The starting design is an antibody Fv modelled against a Lactobacillaceae transglycosylase, where it sits mainly on the last helix and the short tail that follows. All structures here are computer-generated, and the binding effects are predicted from them rather than measured.

Target: MSKFKIKIATLLLLFGFSFGTLTDVTANLMPETTTTAQASSKVSKSQAKKIAEINKNLSKKQKAAKKWIAKRESGYNYSARNGRCYGRYQLLKSYLHGDYSPANQERVANNYVSGRYGTWTKAKRFWQSHHWY

Starting design: VH: DVQLQESGPSLVKPSQTLSLTCSVTGDINKNFVVSWIRKFPGNRLEYMGYVRHNGRKYYNPSLKSRISITRDTSKNQYYLDLNSVTTEDTATYYCANSAGDYWGQGTLVTVSA VL: DIVLTQSPATLSVTPGNSVSLSCRASQSIDDDLHWYQQKSHESPRLLIKYANELASGIPSRFSGSGSGTDFTLSINSVETEDFGMYFCQQIYSQLRTFGGGTKLEIK

Predicted structure:
């Protein structure tokens, strides 16, 4: 595991995903949405090409698990906001280091999952039982 | 090392709101998610829903018009409100973490005139 | 809703014998099935995760198998403390559902 991957995993473990003390108003966000086309339509051709390259070594099963988590976390929305969490995978904004682009979100999400769970199917498994990842 | 405990009234009249509190103690991480489950007479279990730390919620569709699950992060307390109850809501109510390895002791709530 | 059908409804066994409890799903749920035990006047206790993973602190006489639609909880050499209710739960869908339970009782 690269030093960068270890750093990301350590940060996620130390701070976790849930230091936000959001009000009940934000609690009305449903974990599941039906508007998948909206999220897909916001990605430029340049970003789509970068995303394909970033995900090229994920098997079909791993891509499916990644998409499964994206649906639960944001409804596939690269611009989703929720407290300190941002984007399609609802990672802490700080993990994105100021680059909020879809491609960077895909890259950082892969690194987060690799460092914490090893694979996206294991991350999905964790989410199913815990309702977070 | 983690303990959950339900509290609230044991008797509620029809048409009123059933309100329960789940108090969580012990070394929990900030991602701890509480679910509510109830067990009817006759041993039928029903998953009611959950609230995440970031405020996102899930409600069983059969209850969605009547249920509210909320939390107070400063007190590590989680709340269940079920509106407009009938005798069919008589059950033992449990809070549990989503993974299911920690459960409260359960509290029997009877809905009766 | 994903329906879980448990059979038999009641299973009588002499301590020391082995038993198998069945849970069948109305659709494929991969291996996304948990098993719980609930004794009289107690809360549910997680036994098996994901069809075949033994939960922490659970004796090795408990085991689980199956995938798709057909699942089995096995108890090797039943002990007197094992009598009570057993429930399966699926976590495949966001709406989790439980089976109707199997009562394990002394023969």
């Amino acid at each position: 595991m690269s030093k960068f991957k270890i750093k990301i995993a350590t940060l996620l473990l130390l701070f976790g995903f849930s230091f936000g003390t959001l009000t009940d108003v934000t609690a009305n966000l449903m974990p599941e949405t039906t508007t998948t086309a909206q999220a897909s339509s916001k990605v430029s051709k340049s970003q789509a090409k970068k995303i394909a390259e970033i995900n090229k070594n994920l098997s079909k099963k791993q891509k499916a698990a990644k998409k499964w988590i994206a649906k639960r976390e944001s409804g596939y929305n690269y611009s989703a906001r929720n407290g300190r969490c941002y984007g399609r995978y609802q990672l802490l904004k700080s993990y994105l280091h100021g680059d909020y682009s879809p491609a960077n979100q895909e890259r950082v999400a892969n690194n987060y999952v690799s460092g914490r769970y090893g694979t996206w199917t294991k991350a999905k498994r964790f989410w199913q039982s815990h309702h977070w990842y | 090392d983690v303990q959950l405990q339900e509290s609230g009234p044991s008797l509620v009249k029809p048409s009123q709101t059933l309100s329960l509190t789940c108090s969580v103690t012990g070394d929990i991480n900030k991602n701890f998610v509480v679910s509510w489950i109830r067990k009817f007479p006759g041993n039928r279990l029903e998953y009611m829903g959950y609230v995440r730390h970031n405020g996102r919620k899930y409600y069983n569709p059969s209850l969605k018009s009547r249920i509210s699950i909320t939390r107070d992060t400063s007190k590590n307390q989680y709340y269940l409100d079920l509106n407009s109850v009938t005798t069919e809501d008589t059950a033992t109510y449990y809070c549990a973490n989503s993974a299911g390895d920690y459960w409260g002791q359960g509290t029997l709530v009877t809905v009766s005139a | 809703d994903i329906v879980l059908t448990q059979s038999p409804a009641t299973l009588s066994v002499t301590p020391g014998n082995s038993v198998s409890l069945s849970c069948r799903a109305s659709q494929s749920i991969d291996d996304d099935l948990h098993w719980y035990q609930q004794k009289s006047h107690e809360s549910p206790r997680l036994l098996i995760k994901y069809a075949n993973e033994l939960a922490s602190g659970i004796p090795s006489r408990f085991s689980g198998s199956g995938s798709g639609t057909d699942f089995t909880l096995s108890i090797n050499s039943v002990e007197t403390e094992d009598f009570g209710m057993y429930f399966c739960q699926q976590i495949y869908s966001q709406l989790r559902t439980f089976g109707g339970g199997t009562k394990l009782e002394i023969k």

Numbering is sequential along each chain. Binder residues are marked VH or VL, and unmarked residues are the target's.

VL covers the helix. VL Asp31 and VL Glu53 form salt bridges with Arg125, while CDR-L3 meets Gln128 and Ser129. VH surrounds His130, His131 and Trp132, and its CDR-H2 reaches across to Arg72 and Glu73.

## Variant 1: VH Lys30Arg, VH Gly55Pro, VL Tyr50Met, VL Arg96Tyr

Neither VH position starts with a steady contact. VL Tyr50 lies against Arg125 and hydrogen-bonds to its backbone, while VL Arg96 bonds to His131 and the backbone of Gln128 and Ser129. Carrying these substitutions, the Fv is probably a weaker binder than the starting design.

VH Arg30 now meets Leu13 and Phe17, and VL Met50 rests against Arg125 and Gln128, but VL Tyr96 only grazes the target. Losing the hydrogen bonds at both VL positions is a plausible cause, though no substitution is tested alone.

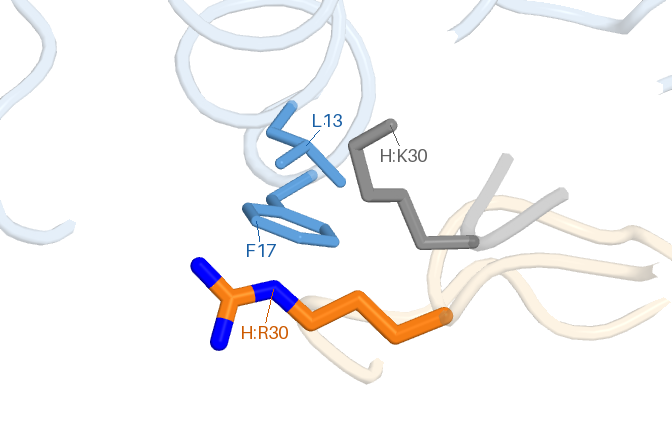
VH Lys30Arg beside Leu13 and Phe17, with the old side chain gray, the new one orange and target residues blue. Here and below, any dashes link polar atoms that lie close in one sampled model; some don't hold up in repeat predictions, and the text doesn't count them.

## Variant 2: VH Arg52Glu, VH Asn54Gly

VH Arg52 pairs with Glu73 and bonds to the His131 backbone, and VH Asn54 touches Asn82. Against the working design, still the original, this variant loses heavily on predicted affinity.

No reliable pose emerges. A carboxylate facing Glu73 would be repelled, and glycine may also loosen the loop.

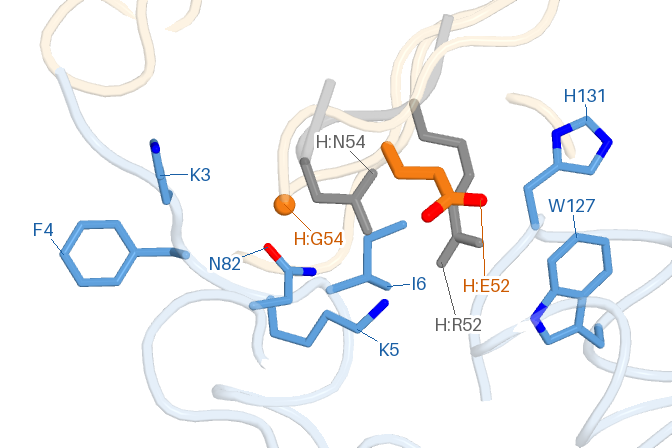
VH Arg52Glu and VH Asn54Gly, with Asn82, Trp127 and His131.

## Variant 3: VH Ser98Ala, VH Ala99Ser

In CDR-H3, VH Ser98 contacts His130 and hydrogen-bonds to His131. VH Ala99 touches His130 and bonds to Ser129, backbone to backbone. The predicted outcome of the swap is a gain in binding, and this becomes the working design.

VH Ala98 nestles against Ser129, His130 and His131, while VH Ser99 keeps the backbone bond. The pose shifts, so that His131 bonds to framework VH Tyr47 instead of VL Arg96, VL Asp32 pairs with Lys124, and the VL Ile91 backbone bonds to Gln128. The benefit may lie in this broader reseating.

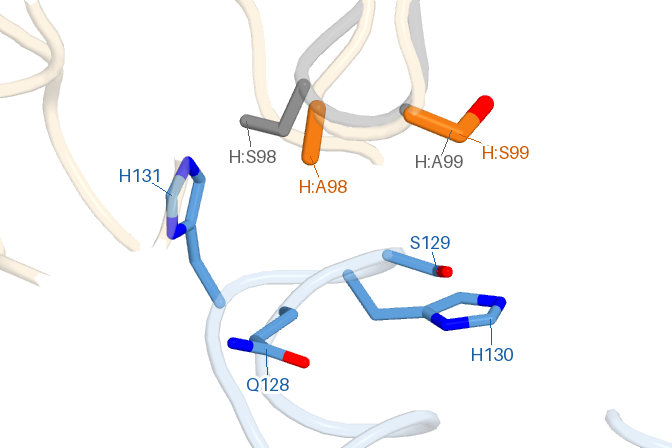
VH Ser98Ala and VH Ala99Ser, with Gln128 through His131.

## Variant 4: VL Tyr92Glu

In the working design, VL Tyr92 of CDR-L3 bonds to Trp68 and Arg72 through its backbone. With glutamate there, predicted binding rises, and the substitution is carried forward.

The backbone bonds survive, and the new side chain adds a salt bridge to Lys124. An acid likely suits this spot because both Lys124 and Arg72 bring positive charge.

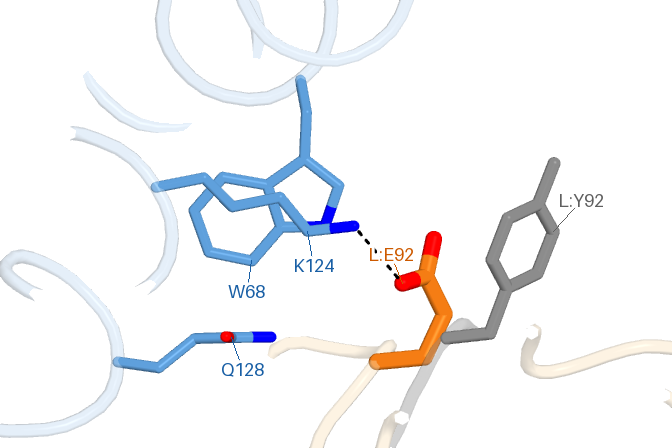
VL Tyr92Glu, with Trp68, Lys124 and Gln128.

## Variant 5: VH Ser35Gly, VH Tyr50Trp, VH Tyr59Leu, VL Asp32Thr

VH Tyr50 presses against His131, VH Ser35 brushes it, and VH Tyr59 has no steady contact. VL Asp32 engages Lys124 and Gln128. Carrying this set, the Fv is probably a much weaker binder than the working design.

VH Trp50 reaches Trp127 and bonds to His131, but the VH Tyr47 bond disappears and VL Thr32 only skims Gln128. The bulky indole may disturb the fit around His131, although the other substitutions could contribute.

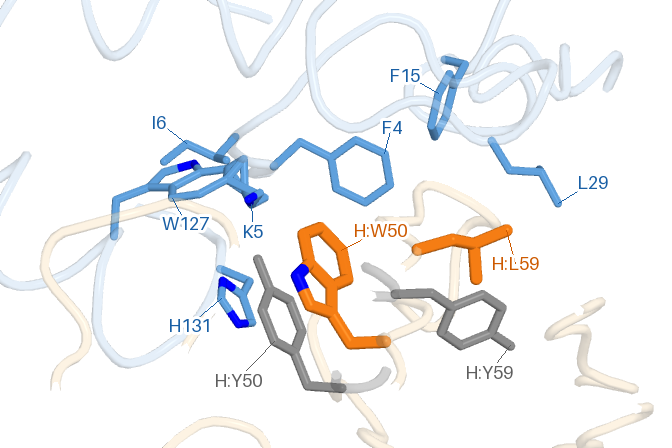
VH Tyr50Trp and VH Tyr59Leu, with target residues including Trp127 and His131.

## Variant 6: VH Asn31Lys

VH Asn31 in CDR-H1 lies against Trp132 and bonds to it through its own backbone. Against the working design, the lysine variant roughly ties on predicted affinity and is not kept.

Lysine makes the same contacts, which suggests that backbone placement matters more here than the side chain's tip.

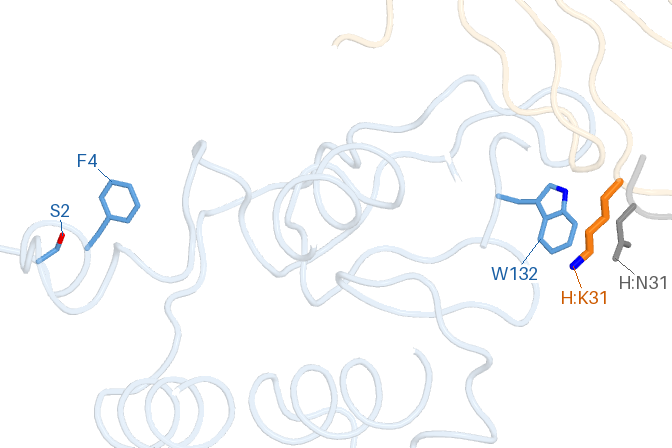
VH Asn31Lys, with Ser2, Phe4 and Trp132.

## Variant 7: VH Tyr50Met, VH Arg56Asn, VH Tyr58Asp, VH Tyr59Trp

VH Tyr50 contacts His131, and VH Arg56 holds Glu73 by both side chain and backbone. The other two tyrosines have no steady partner. The computed outcome is a large loss of binding.

VH Met50 still meets His131, but VH Asn56 lets go of Glu73, and the backbone bonds from VH Asn31 to Trp132 and VH Ser99 to Ser129 vanish. Remodelling CDR-H2 this heavily seems to loosen the neighbouring loops' hold too.

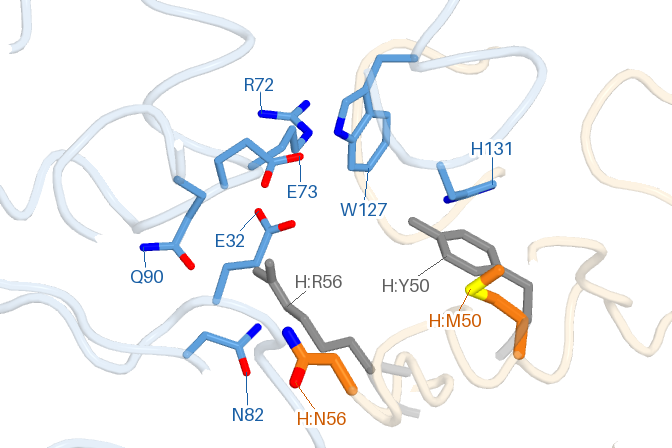
VH Arg56Asn and VH Tyr50Met, with Glu32, Arg72, Glu73 and His131.

## Variant 8: VL Asp32Glu, VL Glu92Val

Both existing acids pair with Lys124. VL Asp32 also bonds to Gln128, and the VL Glu92 backbone to Trp68 and Arg72. Given these substitutions, predicted binding drops sharply.

The pose is too uncertain to read. Valine cannot form a salt bridge, and the longer VL Glu32 may be badly placed to compensate.

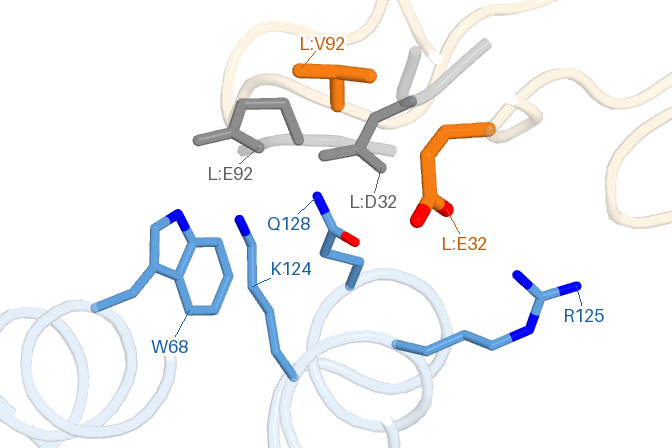
VL Glu92Val and VL Asp32Glu, with Trp68, Lys124, Arg125 and Gln128.

## Variant 9: VH Asn31Lys, VH Asn54Asp, VH Asp101Thr, VL Asp32Ser

VH Asn31 contacts Trp132, and VL Asp32 engages Lys124 and Gln128. The other two positions have no steady contact at this stage. Carrying all four substitutions, the Fv is probably a stronger binder than the working design, which it replaces.

VH Lys31 stays on Trp132. VL Ser32 keeps the Gln128 bond but gives up the salt bridge, and VL Tyr50 gains a bond to Ser129. The lysine alone looked neutral, so the other changes probably matter, but the contacts do not say which.

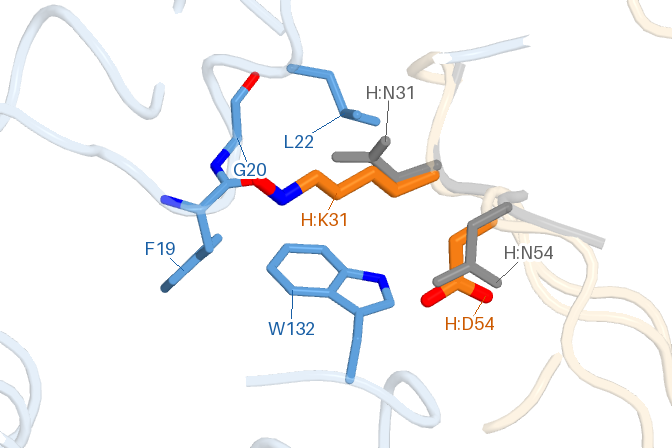
VH Asn31Lys and VH Asn54Asp, with Phe19, Gly20, Leu22 and Trp132.

## Variant 10: VL Ile91Leu

VL Ile91 leans on Gln128 and bonds to it through its own backbone. The leucine variant about ties with the working design on modelled affinity, so isoleucine stays.

Both interactions persist, and either hydrophobic isomer apparently fits.

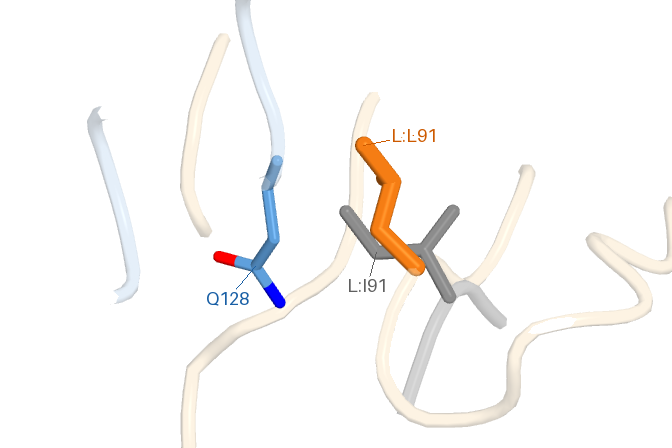
VL Ile91Leu beside Gln128.

## Variant 11: VH Asn29Ile, VH Arg56Asn

VH Asn29 has no steady partner, whereas VH Arg56 grips Glu73. The expected outcome of this pair is a loss of binding.

VH Ile29 finds no partner either, and VH Asn56 merely brushes Leu13 through Phe17. As in variant 7, giving up this hold on Glu73 is a likely cost, though neither variant isolates it.

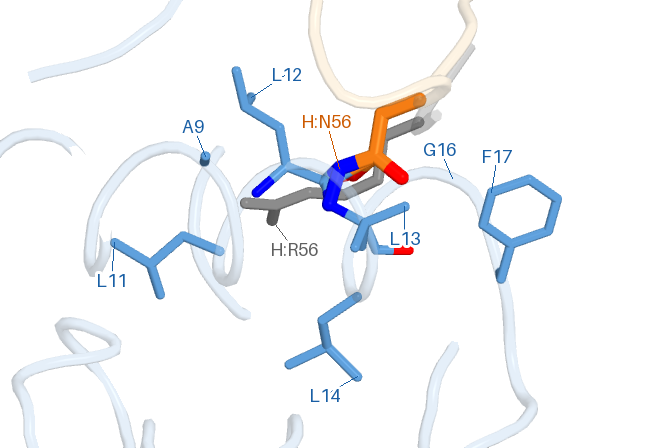
VH Arg56Asn, with Leu13, Leu14, Gly16 and Phe17.

## Variant 12: VH Asn29Glu, VL Arg96Gly

VH Asn29 makes no lasting contact, and VL Arg96 bonds to the Gln128 backbone. With both replaced, modelled binding drops.

VH Glu29 only grazes His130 and Trp132, and VL Gly96 loses touch with the target. The missing arginine bond and a more flexible CDR-L3 could explain this, although the added acid may contribute.

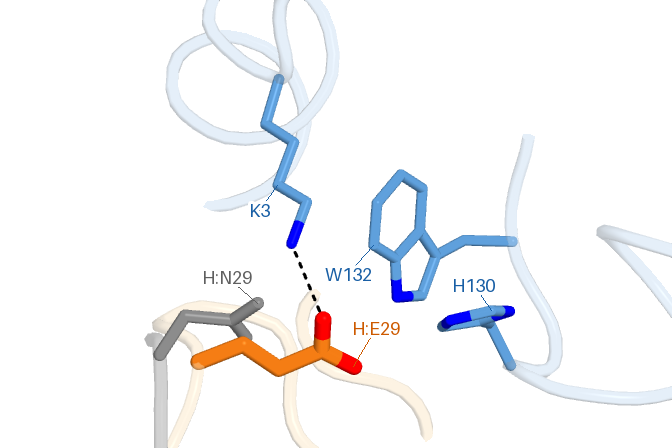
VH Asn29Glu, with Lys3, His130 and Trp132.

## Variant 13: VL Glu92Arg

VL Glu92 pairs with Lys124 and hydrogen-bonds to Trp68 and Arg72. Carrying arginine instead, the Fv is probably a far weaker binder than the working design.

All those interactions go, leaving a glancing contact with Gln128, and VL Ser32 loses its bond as well. Repulsion from Lys124 and Arg72 is the likely reason.

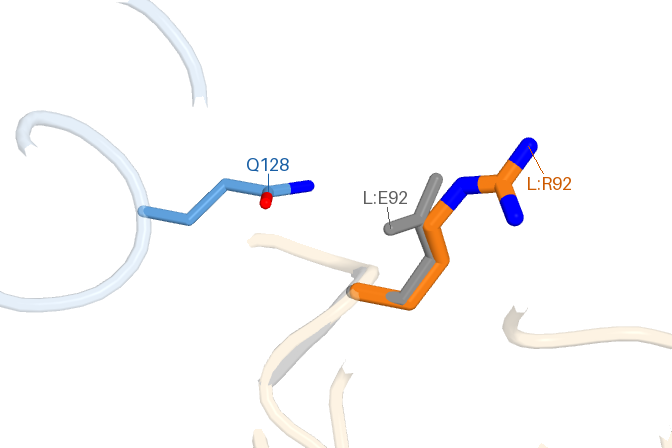
VL Glu92Arg beside Gln128.

## Variant 14: VH Ile28Val

VH Ile28 in CDR-H1 has no steady contact with the target. The valine variant essentially ties with the working design on predicted affinity and is not adopted.

Valine finds no partner either, so trimming a methyl group here probably matters little.

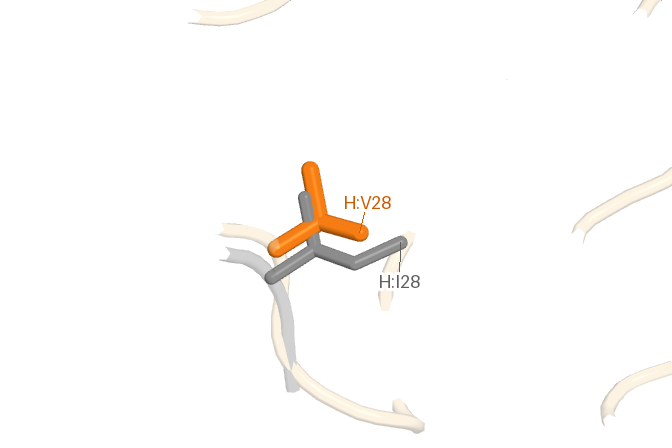
VH Ile28Val, with no target residue close enough to draw.

## Variant 15: VH His53Phe, VL Gln94Asp

VH His53 rests against Trp132, and VL Gln94 just reaches Arg72. The predicted outcome is no real change in binding, and the working design stands.

VH Phe53 keeps the Trp132 contact, and VL Asp94 forms a salt bridge with Arg72. VH Arg52 slips off Trp132, which might offset the new bridge, but the same slip looked harmless in variant 14. The contacts leave this tie unexplained.

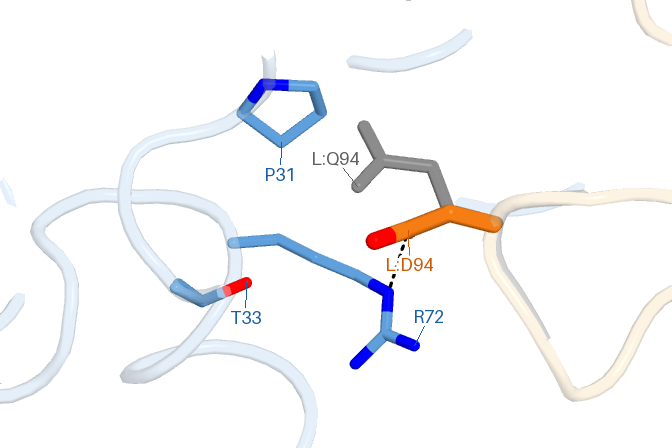
VL Gln94Asp, with Pro31, Thr33 and Arg72.

## The final design and what the target favors

The best design is variant 9, predicted to bind far better than the start. Its VH carries Asn31Lys, Asn54Asp, Ser98Ala, Ala99Ser and Asp101Thr, and its VL carries Asp32Ser and Tyr92Glu.

Final design: VH: DVQLQESGPSLVKPSQTLSLTCSVTGDINKKFVVSWIRKFPGNRLEYMGYVRHDGRKYYNPSLKSRISITRDTSKNQYYLDLNSVTTEDTATYYCANASGTYWGQGTLVTVSA VL: DIVLTQSPATLSVTPGNSVSLSCRASQSIDDSLHWYQQKSHESPRLLIKYANELASGIPSRFSGSGSGTDFTLSINSVETEDFGMYFCQQIESQLRTFGGGTKLEIK

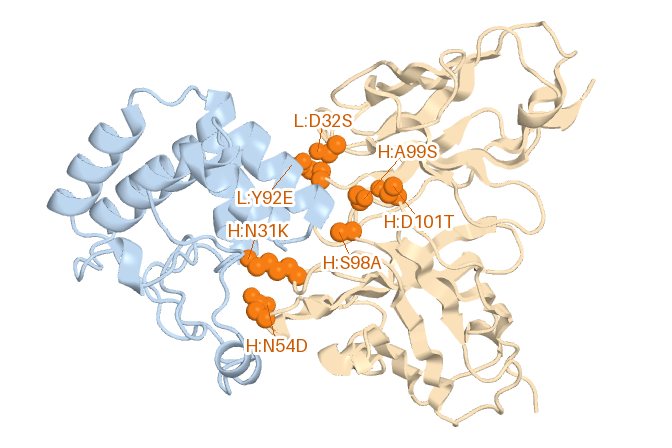
The final complex, with the target pale blue, the binder pale orange and side chains that differ from the start as orange spheres.

The predictions favor matching charge on both sides of the site. The clearest case is glutamate at VL 92, facing Lys124. Arginines at VH 52 and VH 56 suit Glu73, and acids at VL 31 and VL 53, never varied here, pair with Arg125.

In between, they favor small residues at VH 98 and VH 99 against Ser129 through His131, with VH Tyr47 and VH Tyr50 beside His131. VL Ser32, VL Tyr50 and VL Arg96 supply hydrogen bonds along the helix. There is some latitude for asparagine or lysine at VH 31, and isoleucine or leucine at VL 91.

Above all, the predictions argue against a positive charge at VL 92. On the less direct evidence of combined substitutions, they also disfavor an acid facing Glu73 and the removal of the arginines at VH 52, VH 56 or VL 96.